A glutamate jutted from a helix of the ribonuclease VapC, from Chloroflexota, to meet an arginine and a glutamine on the heavy chain of an antibody Fv. That antibody was the starting design. Every structure and binding effect described here is a model prediction, and experiments might show otherwise.

Target: MPNGTPQILVDASYLVALGYPRDRNHEKAKAFTATHETGLLIPDVVLVEAIYNLQRLGGTAAMVRFSNLLAAQTPQFVALSVVDFARAVALMDRYRDAELDFVDCCLTALAERLNITHICTFDRRDFAMIRPLHAEYFDLLP

Starting design: VH: EVQLQQSGAELVKPGASVKLSCTASGFTITRVQIHWVKQRPEQGLEWIGRIITADGDTKYDPKFQGKATITADTSSNSAYLQLSSLTSEDTAVYYCSRIQELIGRSYWGQGTLVTVSA VL: DIQMTQSPSSLSASLGGKVTITCKASQDVDLVLAWYQHKPGKGPRLLIHYSSLLVPGIPSRFSGSGSGRDYSFSISNLEPEDIATYYCLQNYGELTFGGGTKLEIK

Folding the sequences together gives this model.
């Protein structure tokens, strides 16, 4: 029996698409999650950004709905370590001309440490420019 | 497509044990919750318990403590419900289920009839 | 443990009519409550999740509402295929079903 669904890190744009019905990618995010949910890993820094954005887009009701539905699932969270933070700082400096945000750099650092090459994102431009240490480029999904 | 396929009907004697299976296709069972639910005639649906397959953690409704044992085997992509010390009260249809709350979907096996008869 | 009290246990209604079923939880379940249709020989079918969100493919004549401990479910414009038993299910904690409501159509 083949072991496991491939591990996929998600960014905030993907989570916002899931949690906000008026997001243009809402249906696409739901369809992908239906068959790939068990492989999704949610970095803690990404979760914070996603929930902040959901509150801005749909108020407390949107934030609470997403949080309740996620908590009812058995989500896989992954925590940022001090080593990941140090690597993210280096990435922010390396890509300073592109002005990549802190959370994208944290996600890249986590991907390098966990040896993950698949990213769920709707911000393809940001991740397309990144050349991580463990692979030539990220495989962007969906 | 995501499916849960359950084992066939069982006819068993009081006092015996039975083990029911639930095999997933369209996803791997490695990091999910699988629930087991009982349906007796003229009674409602009853939650028996669930397993979190990532670490094997189980919880049971108190009514099924000591009666039911839920396990999973990732190599066969299956979850199991074992019922022990069977009585006529265990005659029921048993369902396995996976619920995706975040996207508003749920998946149920077709059900397995267990008949306990002397 | 969260207890769900569903009312009524049975209903009889006319085609084209409307019925309403209620569930009361023993504690707040924060909208993490679903409504299921169950017919003999088939697995339960999810109709509504998160109290009021209609599942894709389910007709809009099914609806749900409520918050906290008190939830309701309605079927309007009743059709013969709506003959079934209906259950609420909370997943705020470990799953708990309501007692069910058998719907008959005259």
């Amino acid at each position: 029996m083949p072991n496991g669904t491939p591990q996929i890190l998600v960014d905030a744009s993907y989570l916002v698409a899931l949690g906000y019905p008026r997001d243009r990618n809402h249906e696409k995010a739901k369809a992908f999650t239906a068959t790939h949910e068990t492989g999704l890993l949610i970095p803690d820094v990404v979760l914070v950004e996603a929930i902040y954005n959901l509150q801005r887009l749909g108020g407390t009701a949107a934030m609470v709905r997403f949080s309740n539905l996620l908590a009812a699932q058995t989500p896989q969270f992954v925590a940022l370590s001090v080593v990941d933070f140090a690597r993210a700082v280096a990435l922010m400096d390396r890509y300073r001309d592109a002005e990549l945000d802190f959370v994208d750099c944290c996600l890249t650092a986590l991907a390098e440490r966990l040896n993950i090459t698949h990213i769920c994102t709707f911000d393809r431009r940001d991740f397309a420019m990144i050349r991580p240490l463990h692979a030539e480029y990220f495989d962007l999904l969906p | 497509e995501v499916q849960l396929q359950q084992s066939g009907a069982e006819l068993v004697k009081p006092g015996a044990s039975v083990k029911l299976s639930c095999t997933a296709s369209g996803f791997t069972i490695t990091r999910v919750q699988i629930h087991w639910v009982k349906q007796r005639p003229e009674q409602g649906l009853e939650w028996i318990g669930r397993i979190i397959t990532a670490d094997g953690d189980t919880k049971y409704d108190p009514k099924f403590q000591g009666k039911a044992t839920i396990t999973a085997d990732t190599s066969s992509n299956s979850a199991y419900l074992q019922l022990s010390s069977l009585t006529s009260e265990d005659t029921a249809v048993y369902y396995c289920s996976r619920i995706q709350e975040l996207i508003g979907r749920s998946y149920w096996g077709q059900g397995t009839l267990v008949t306990v008869s002397a | 443990d969260i207890q769900m009290t569903q009312s009524p246990s049975s209903l009889s209604a006319s085609l084209g009519g409307k019925v309403t079923i209620t569930c009361k939880a023993s504690q707040d379940v924060d909208l993490v409550l679903a409504w299921y249709q169950h017919k003999p020989g088939k697995g339960p079918r999810l109709l509504i999740h998160y109290s009021s969100l209609l599942v894709p493919g389910i007709p809009s004549r099914f609806s749900g509402s409520g918050s906290g401990r008190d939830y309701s479910f309605s079927i309007s414009n009743l059709e013969p295929e709506d003959i079934a038993t209906y259950y609420c299910l909370q997943n705020y904690g470990e799953l708990t079903f309501g007692g069910g409501t058998k719907l008959e159509i005259k």

Antibody residues carry H: or L: for heavy or light chain and are numbered sequentially along each chain. Unprefixed residues, such as that glutamate, Glu37, belong to the target. Each step was made on the best design so far, called the reference, and compared with it.

## Step 1: L:Asn91

The first edit was L:asparagine 91 to glycine, at a CDR-L3 residue that only grazed Ala72. Predicted affinity fell sharply, and no reliable pose emerged. So faint a contact does not explain the loss, though glycine may have loosened the loop.

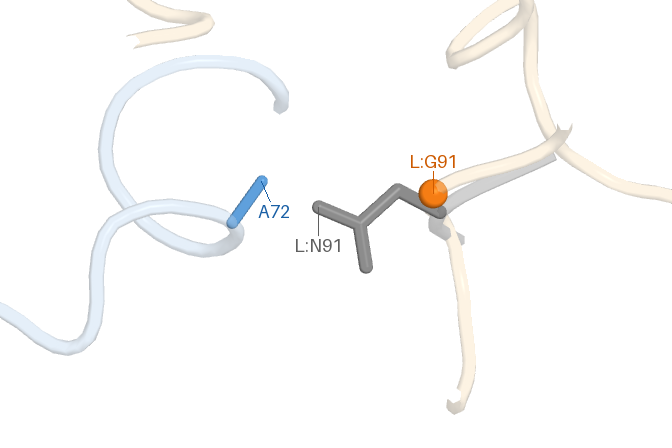
L:asparagine 91 to glycine near Ala72, with the old side chain gray, the new residue orange and the target blue. Each close-up shows one of several predicted models, with close polar atoms joined by dashes; only those that persist from model to model count as bonds in the text.

## Step 2: L:Tyr50

In CDR-L2, a tyrosine lay against Arg65, Asn68 and Leu69 and hydrogen-bonded to Asn68. Changing L:tyrosine 50 to asparagine gave a far poorer predicted binder, with no dependable placement. Asparagine can hydrogen-bond but probably could not cover the helix as the ring had.

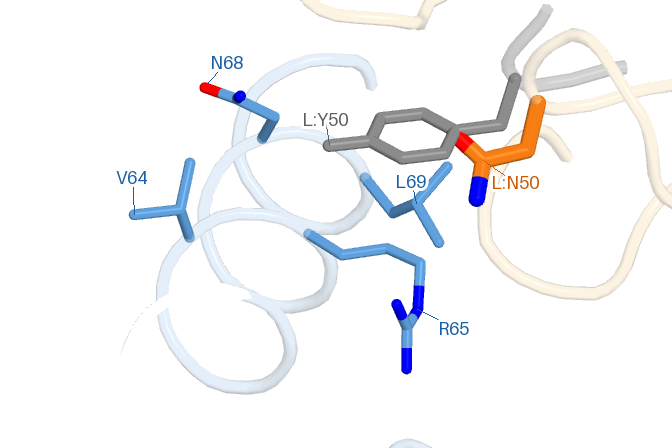
L:tyrosine 50 to asparagine, with Arg65, Asn68 and Leu69.

## Step 3: H:Gln100

The edit H:glutamine 100 to serine shortened a CDR-H3 residue that rested on Ala34 and hydrogen-bonded to its backbone and to Glu37. Predicted affinity increased, making this the reference. Serine kept only the Glu37 bond. Elsewhere, some hydrogen bonds rearranged, H:Val32 settled against Thr38 and H:Glu101 against Leu69. The smaller side chain perhaps let the loops seat better.

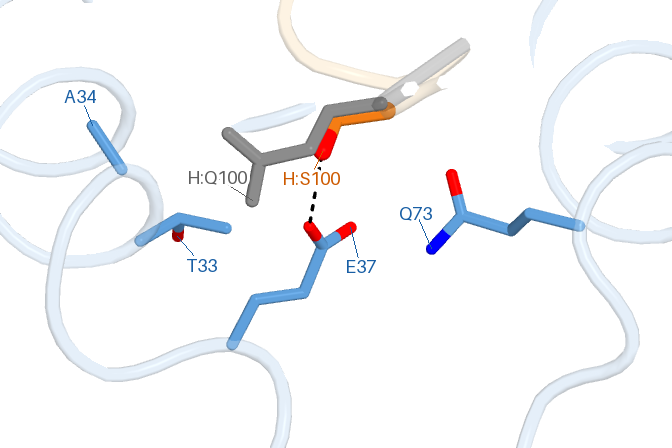
H:glutamine 100 to serine, with Ala34 and Glu37.

## Step 4: H:Val32

Next came H:valine 32 to leucine, at the CDR-H1 residue now resting on Thr38. The modelled interface deteriorated. Leucine still met Thr38, so the extra bulk brought no new partner, and a distant hydrogen bond from L:Asp30 to Asn68 disappeared.

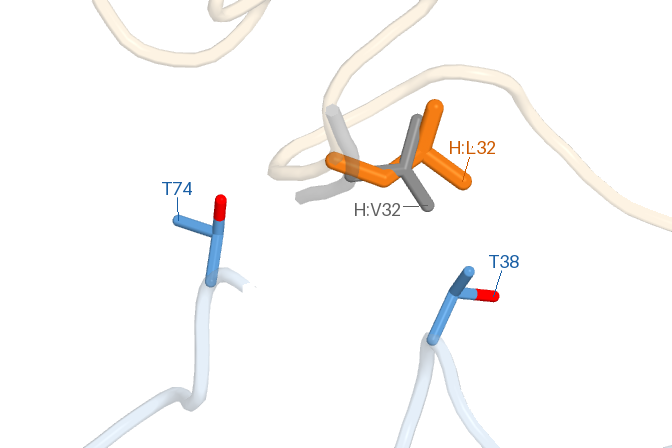
H:valine 32 to leucine, with Thr38 and Thr74.

## Step 5: H:Arg31, H:Ala54 and L:Val32

This step combined H:arginine 31 to asparagine, H:alanine 54 to tyrosine and L:valine 32 to leucine. The arginine had bonded to the Thr38 backbone and leaned on Gln76, the alanine had brushed Gln76, and the valine had sat against Asn68.

Predicted affinity was higher, and all three were carried forward. H:Asn31 kept the backbone bond and nestled against Thr38, H:Tyr54 bonded to the Thr74 backbone, and L:Leu32 spanned Asn68 and Ala72. Fuller coverage may have helped, but no single edit can take the credit.

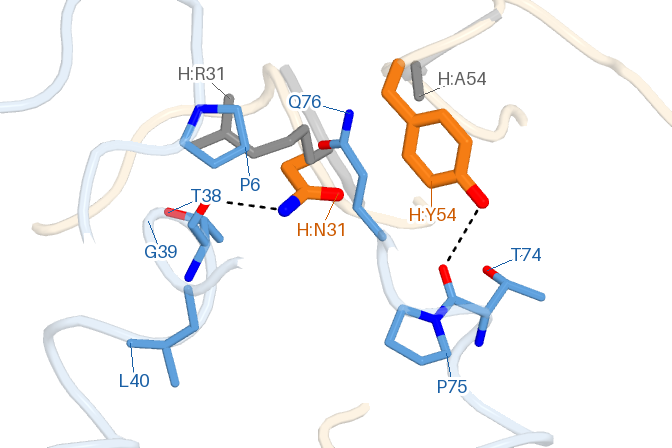
H:arginine 31 to asparagine and H:alanine 54 to tyrosine, with Thr38, Thr74 and Gln76.

## Step 6: H:Thr28, H:Asn31 and L:Leu32

Here the edits were H:threonine 28 to valine, H:asparagine 31 to tyrosine and L:leucine 32 to glutamine. The threonine had skimmed Thr38, the asparagine had bonded to its backbone, and the leucine had covered Asn68 and Ala72.

Predicted affinity decreased greatly. H:Val28 made only glancing contact, H:Tyr31 traded Thr38 for the N-terminal stretch, Thr74 and Gln76, and L:Gln32 hardly reached Asn68. Lost packing at either end of the site could have been responsible.

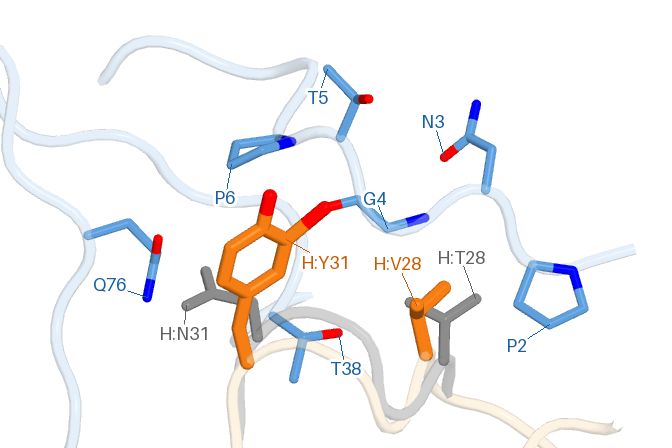
H:asparagine 31 to tyrosine and H:threonine 28 to valine, with Thr5, Pro6, Thr38 and Gln76.

## Step 7: H:Val32

The edit H:valine 32 to leucine returned on the step 5 reference, where valine still lay against Thr38. Predicted affinity was much lower, and the pose was uncertain. Room for a longer side chain may have depended on how the loop sat.

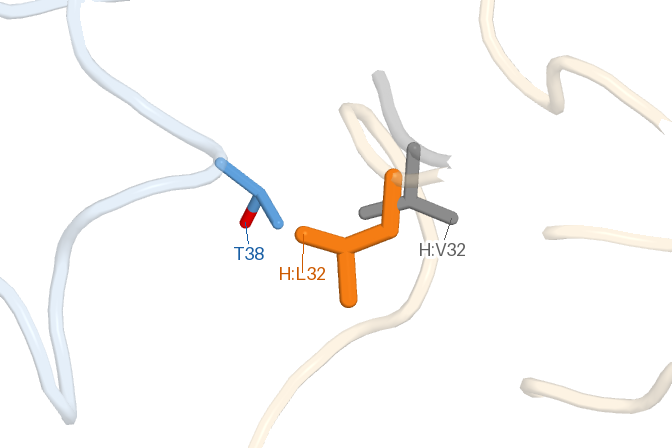
H:valine 32 to leucine near Thr38, overlaid on the reference pose.

## Step 8: H:Asn31

With H:asparagine 31 to glutamate, a charge replaced the residue that touched Thr38 and bonded to its backbone. The modelled interface deteriorated badly. The antibody shifted, leaving glutamate loosely beside Glu37, Thr38 and Gly39. Glutamate's side chain cannot donate a hydrogen bond, and Glu37 probably repelled it.

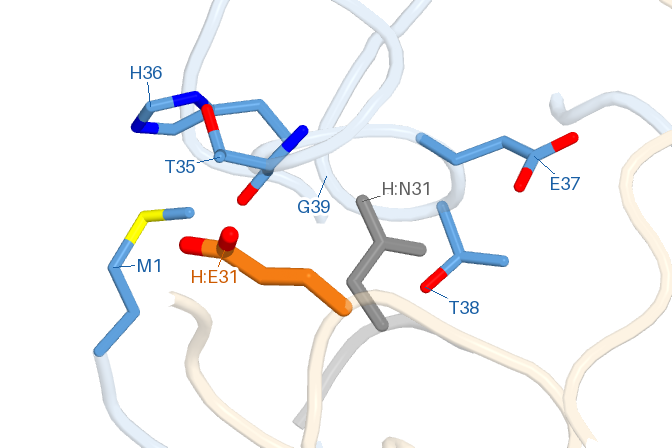
H:asparagine 31 to glutamate, with Glu37, Thr38 and Gly39, and the earlier antibody overlaid on the new pose.

## Step 9: L:Asn91

Changing L:asparagine 91 to tyrosine put a ring where there had been only a light touch on Ala72. This was a much poorer predicted binder, lacking a credible pose. Since shrinking and enlarging both hurt, asparagine may help shape the binding loops.

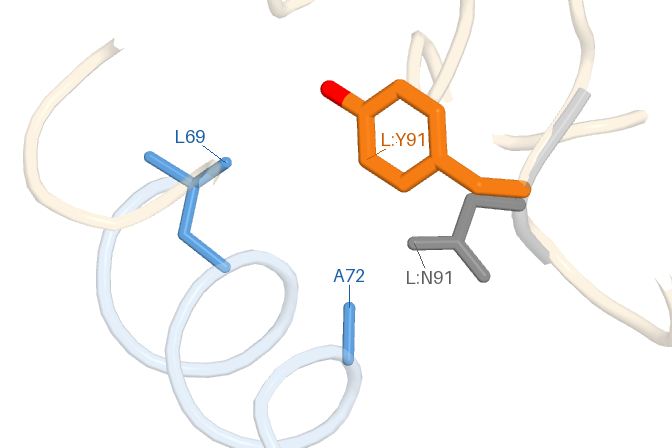
L:asparagine 91 to tyrosine, with Leu69 and Ala72.

## Step 10: L:Leu53

A CDR-L2 leucine just reached Arg65 before the edit L:leucine 53 to glutamate. The modelled interface improved, and the variant became the reference. Glutamate formed a salt bridge with Arg65, the likely source of the gain. H:Ile52 also met Thr74 and L:His49 met Leu69, although CDR-H1 gave up contacts with Thr38 and Thr74.

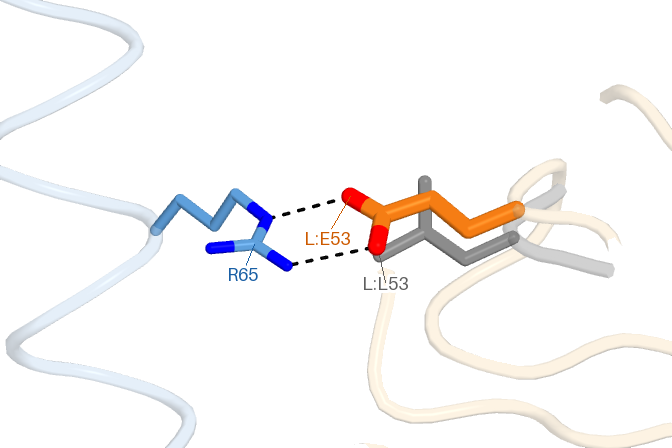
L:leucine 53 to glutamate, with Arg65.

## Step 11: L:Tyr50

The edit L:tyrosine 50 to leucine replaced the ring lying on Arg65, Asn68 and Leu69 and its bond to Asn68. Predicted affinity dropped steeply, leaving no trustworthy pose. Hydrophobicity alone apparently could not substitute for a flat ring with a hydroxyl.

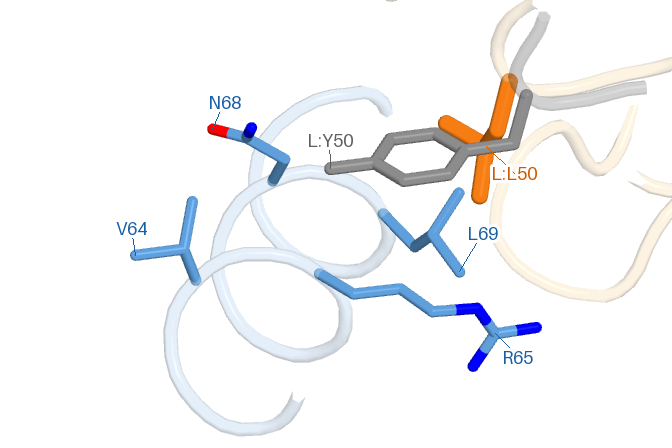
L:tyrosine 50 to leucine, overlaid on the reference pose with Arg65, Asn68 and Leu69.

## Step 12: H:Thr30, H:Arg105 and L:Tyr50

This step joined H:threonine 30 to lysine, H:arginine 105 to asparagine and L:tyrosine 50 to phenylalanine. The threonine had grazed Thr38, the arginine had skimmed Lys30, Ala31 and Ala34, and the tyrosine had held its usual helix contacts. Predicted affinity was far lower. With no convincing pose, the cause could not be assigned to any one edit.

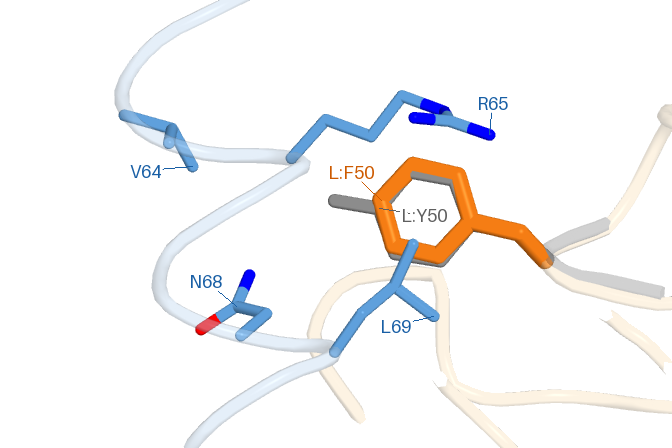
L:tyrosine 50 to phenylalanine, with Arg65, Asn68 and Leu69.

## Step 13: L:Asp30

In CDR-L1, L:aspartate 30 to lysine reversed the charge of a residue whose backbone bonded to Asn68. The result was a better predicted binder and the new reference. Lysine kept that bond, while far away H:Thr30 gained a hydrogen bond to Thr5 and H:Asn31 bonded to Thr74. The local contacts do not explain the gain.

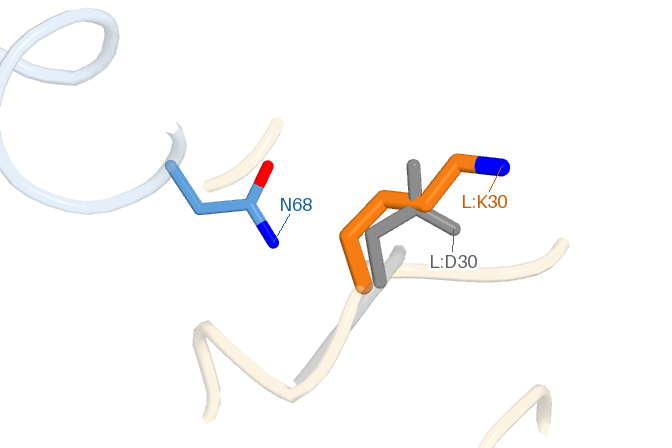
L:aspartate 30 to lysine, with Asn68.

## Step 14: H:Val32

By now valine only brushed Thr38 and Thr74, and H:valine 32 to leucine was tried again. Predicted affinity was essentially unchanged, so the reference stayed. Leucine packed against Thr38, but H:Asn31 lost a bond to Thr74, and the effects may have cancelled.

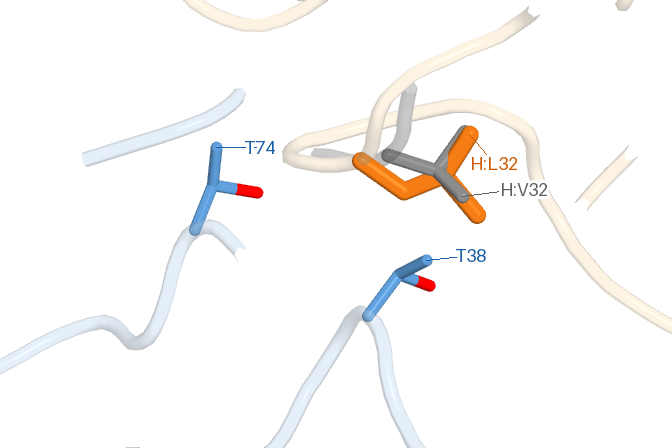
H:valine 32 to leucine, with Thr38 and Thr74.

## Step 15: L:Asn91

The edit L:asparagine 91 to tyrosine was repeated, with asparagine still at the fringe of Ala72. Predicted affinity decreased. The ring merely grazed Leu69 and Ala72, while H:Asn31 and H:Gln33 let go of Thr74, suggesting that its bulk disturbed the wider fit.

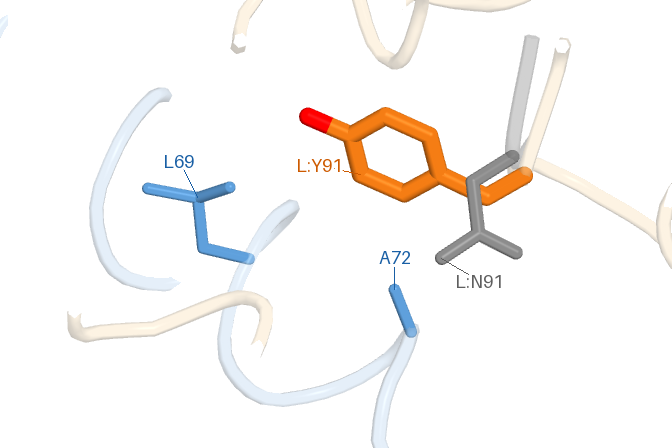
L:asparagine 91 to tyrosine, with Leu69 and Ala72.

## Step 16: L:Tyr50

Changing L:tyrosine 50 to glycine removed the side chain that covered Arg65 and Leu69 and bonded to Asn68. The modelled interface deteriorated severely. Glycine made a backbone bond to Arg65, evidently a poor exchange for the ring, and heavy-chain contacts rearranged.

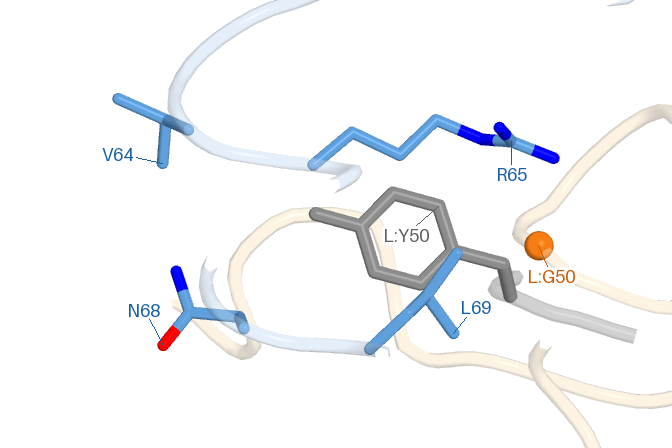
L:tyrosine 50 to glycine, with Arg65, Asn68 and Leu69.

## Step 17: L:Tyr50

Made alone, L:tyrosine 50 to phenylalanine took the hydroxyl off the residue touching Arg65, Asn68 and Leu69. Predicted affinity was lower. The ring still covered Arg65 and Leu69, but the Asn68 bond vanished, along with some heavy-chain contacts. Both ring and hydroxyl therefore seemed to contribute.

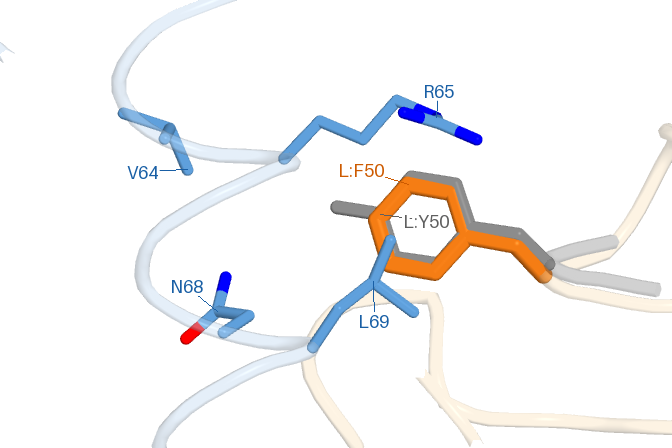
L:tyrosine 50 to phenylalanine, with Arg65, Asn68 and Leu69.

## What this target wants

The step 13 design was the best overall, a far better predicted binder than the start, with a confidently modelled interface. It carried H:Asn31, H:Tyr54, H:Ser100, L:Lys30, L:Leu32 and L:Glu53.

Final design: VH: EVQLQQSGAELVKPGASVKLSCTASGFTITNVQIHWVKQRPEQGLEWIGRIITYDGDTKYDPKFQGKATITADTSSNSAYLQLSSLTSEDTAVYYCSRISELIGRSYWGQGTLVTVSA VL: DIQMTQSPSSLSASLGGKVTITCKASQDVKLLLAWYQHKPGKGPRLLIHYSSELVPGIPSRFSGSGSGRDYSFSISNLEPEDIATYYCLQNYGELTFGGGTKLEIK

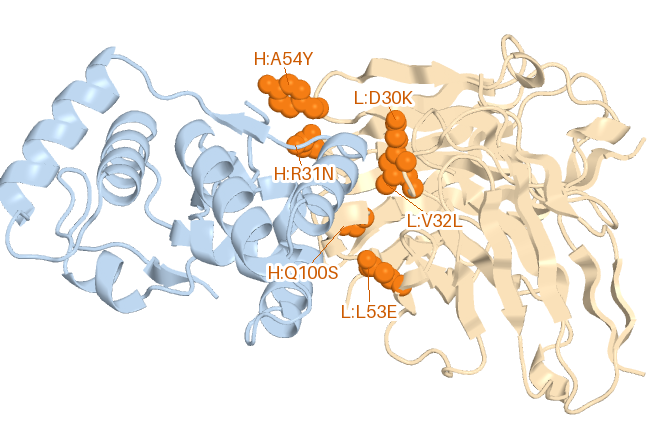
The final complex, with the target pale blue, the antibody pale orange and the changed side chains as orange spheres.

Along the helix bearing Arg65, Asn68 and Leu69, the predictions favor tyrosine at L:50, supplying both a ring and a hydrogen bond, and glutamate at L:53 to pair with Arg65. At Glu37 they favor a small hydroxyl at H:100, beside the salt bridge from H:Arg98. Lysine beat aspartate at L:30, for unclear reasons.

Hydrophobic side chains completed the modelled interface: H:Leu102 on Leu18 and Phe66, H:Ile103 on Lys30, Thr33 and Ala34, and L:Leu32 around Leu69 and Ala72. H:Asn31 bonded to Thr74, and H:Tyr54 ended up against Met1 and Pro2. None of these was shown to help in isolation.

The predictions argue against replacing L:Tyr50, placing an acid at H:31, or swapping L:Asn91 for glycine or tyrosine, however slight its contact looks. Leucine at H:32 was at best neutral.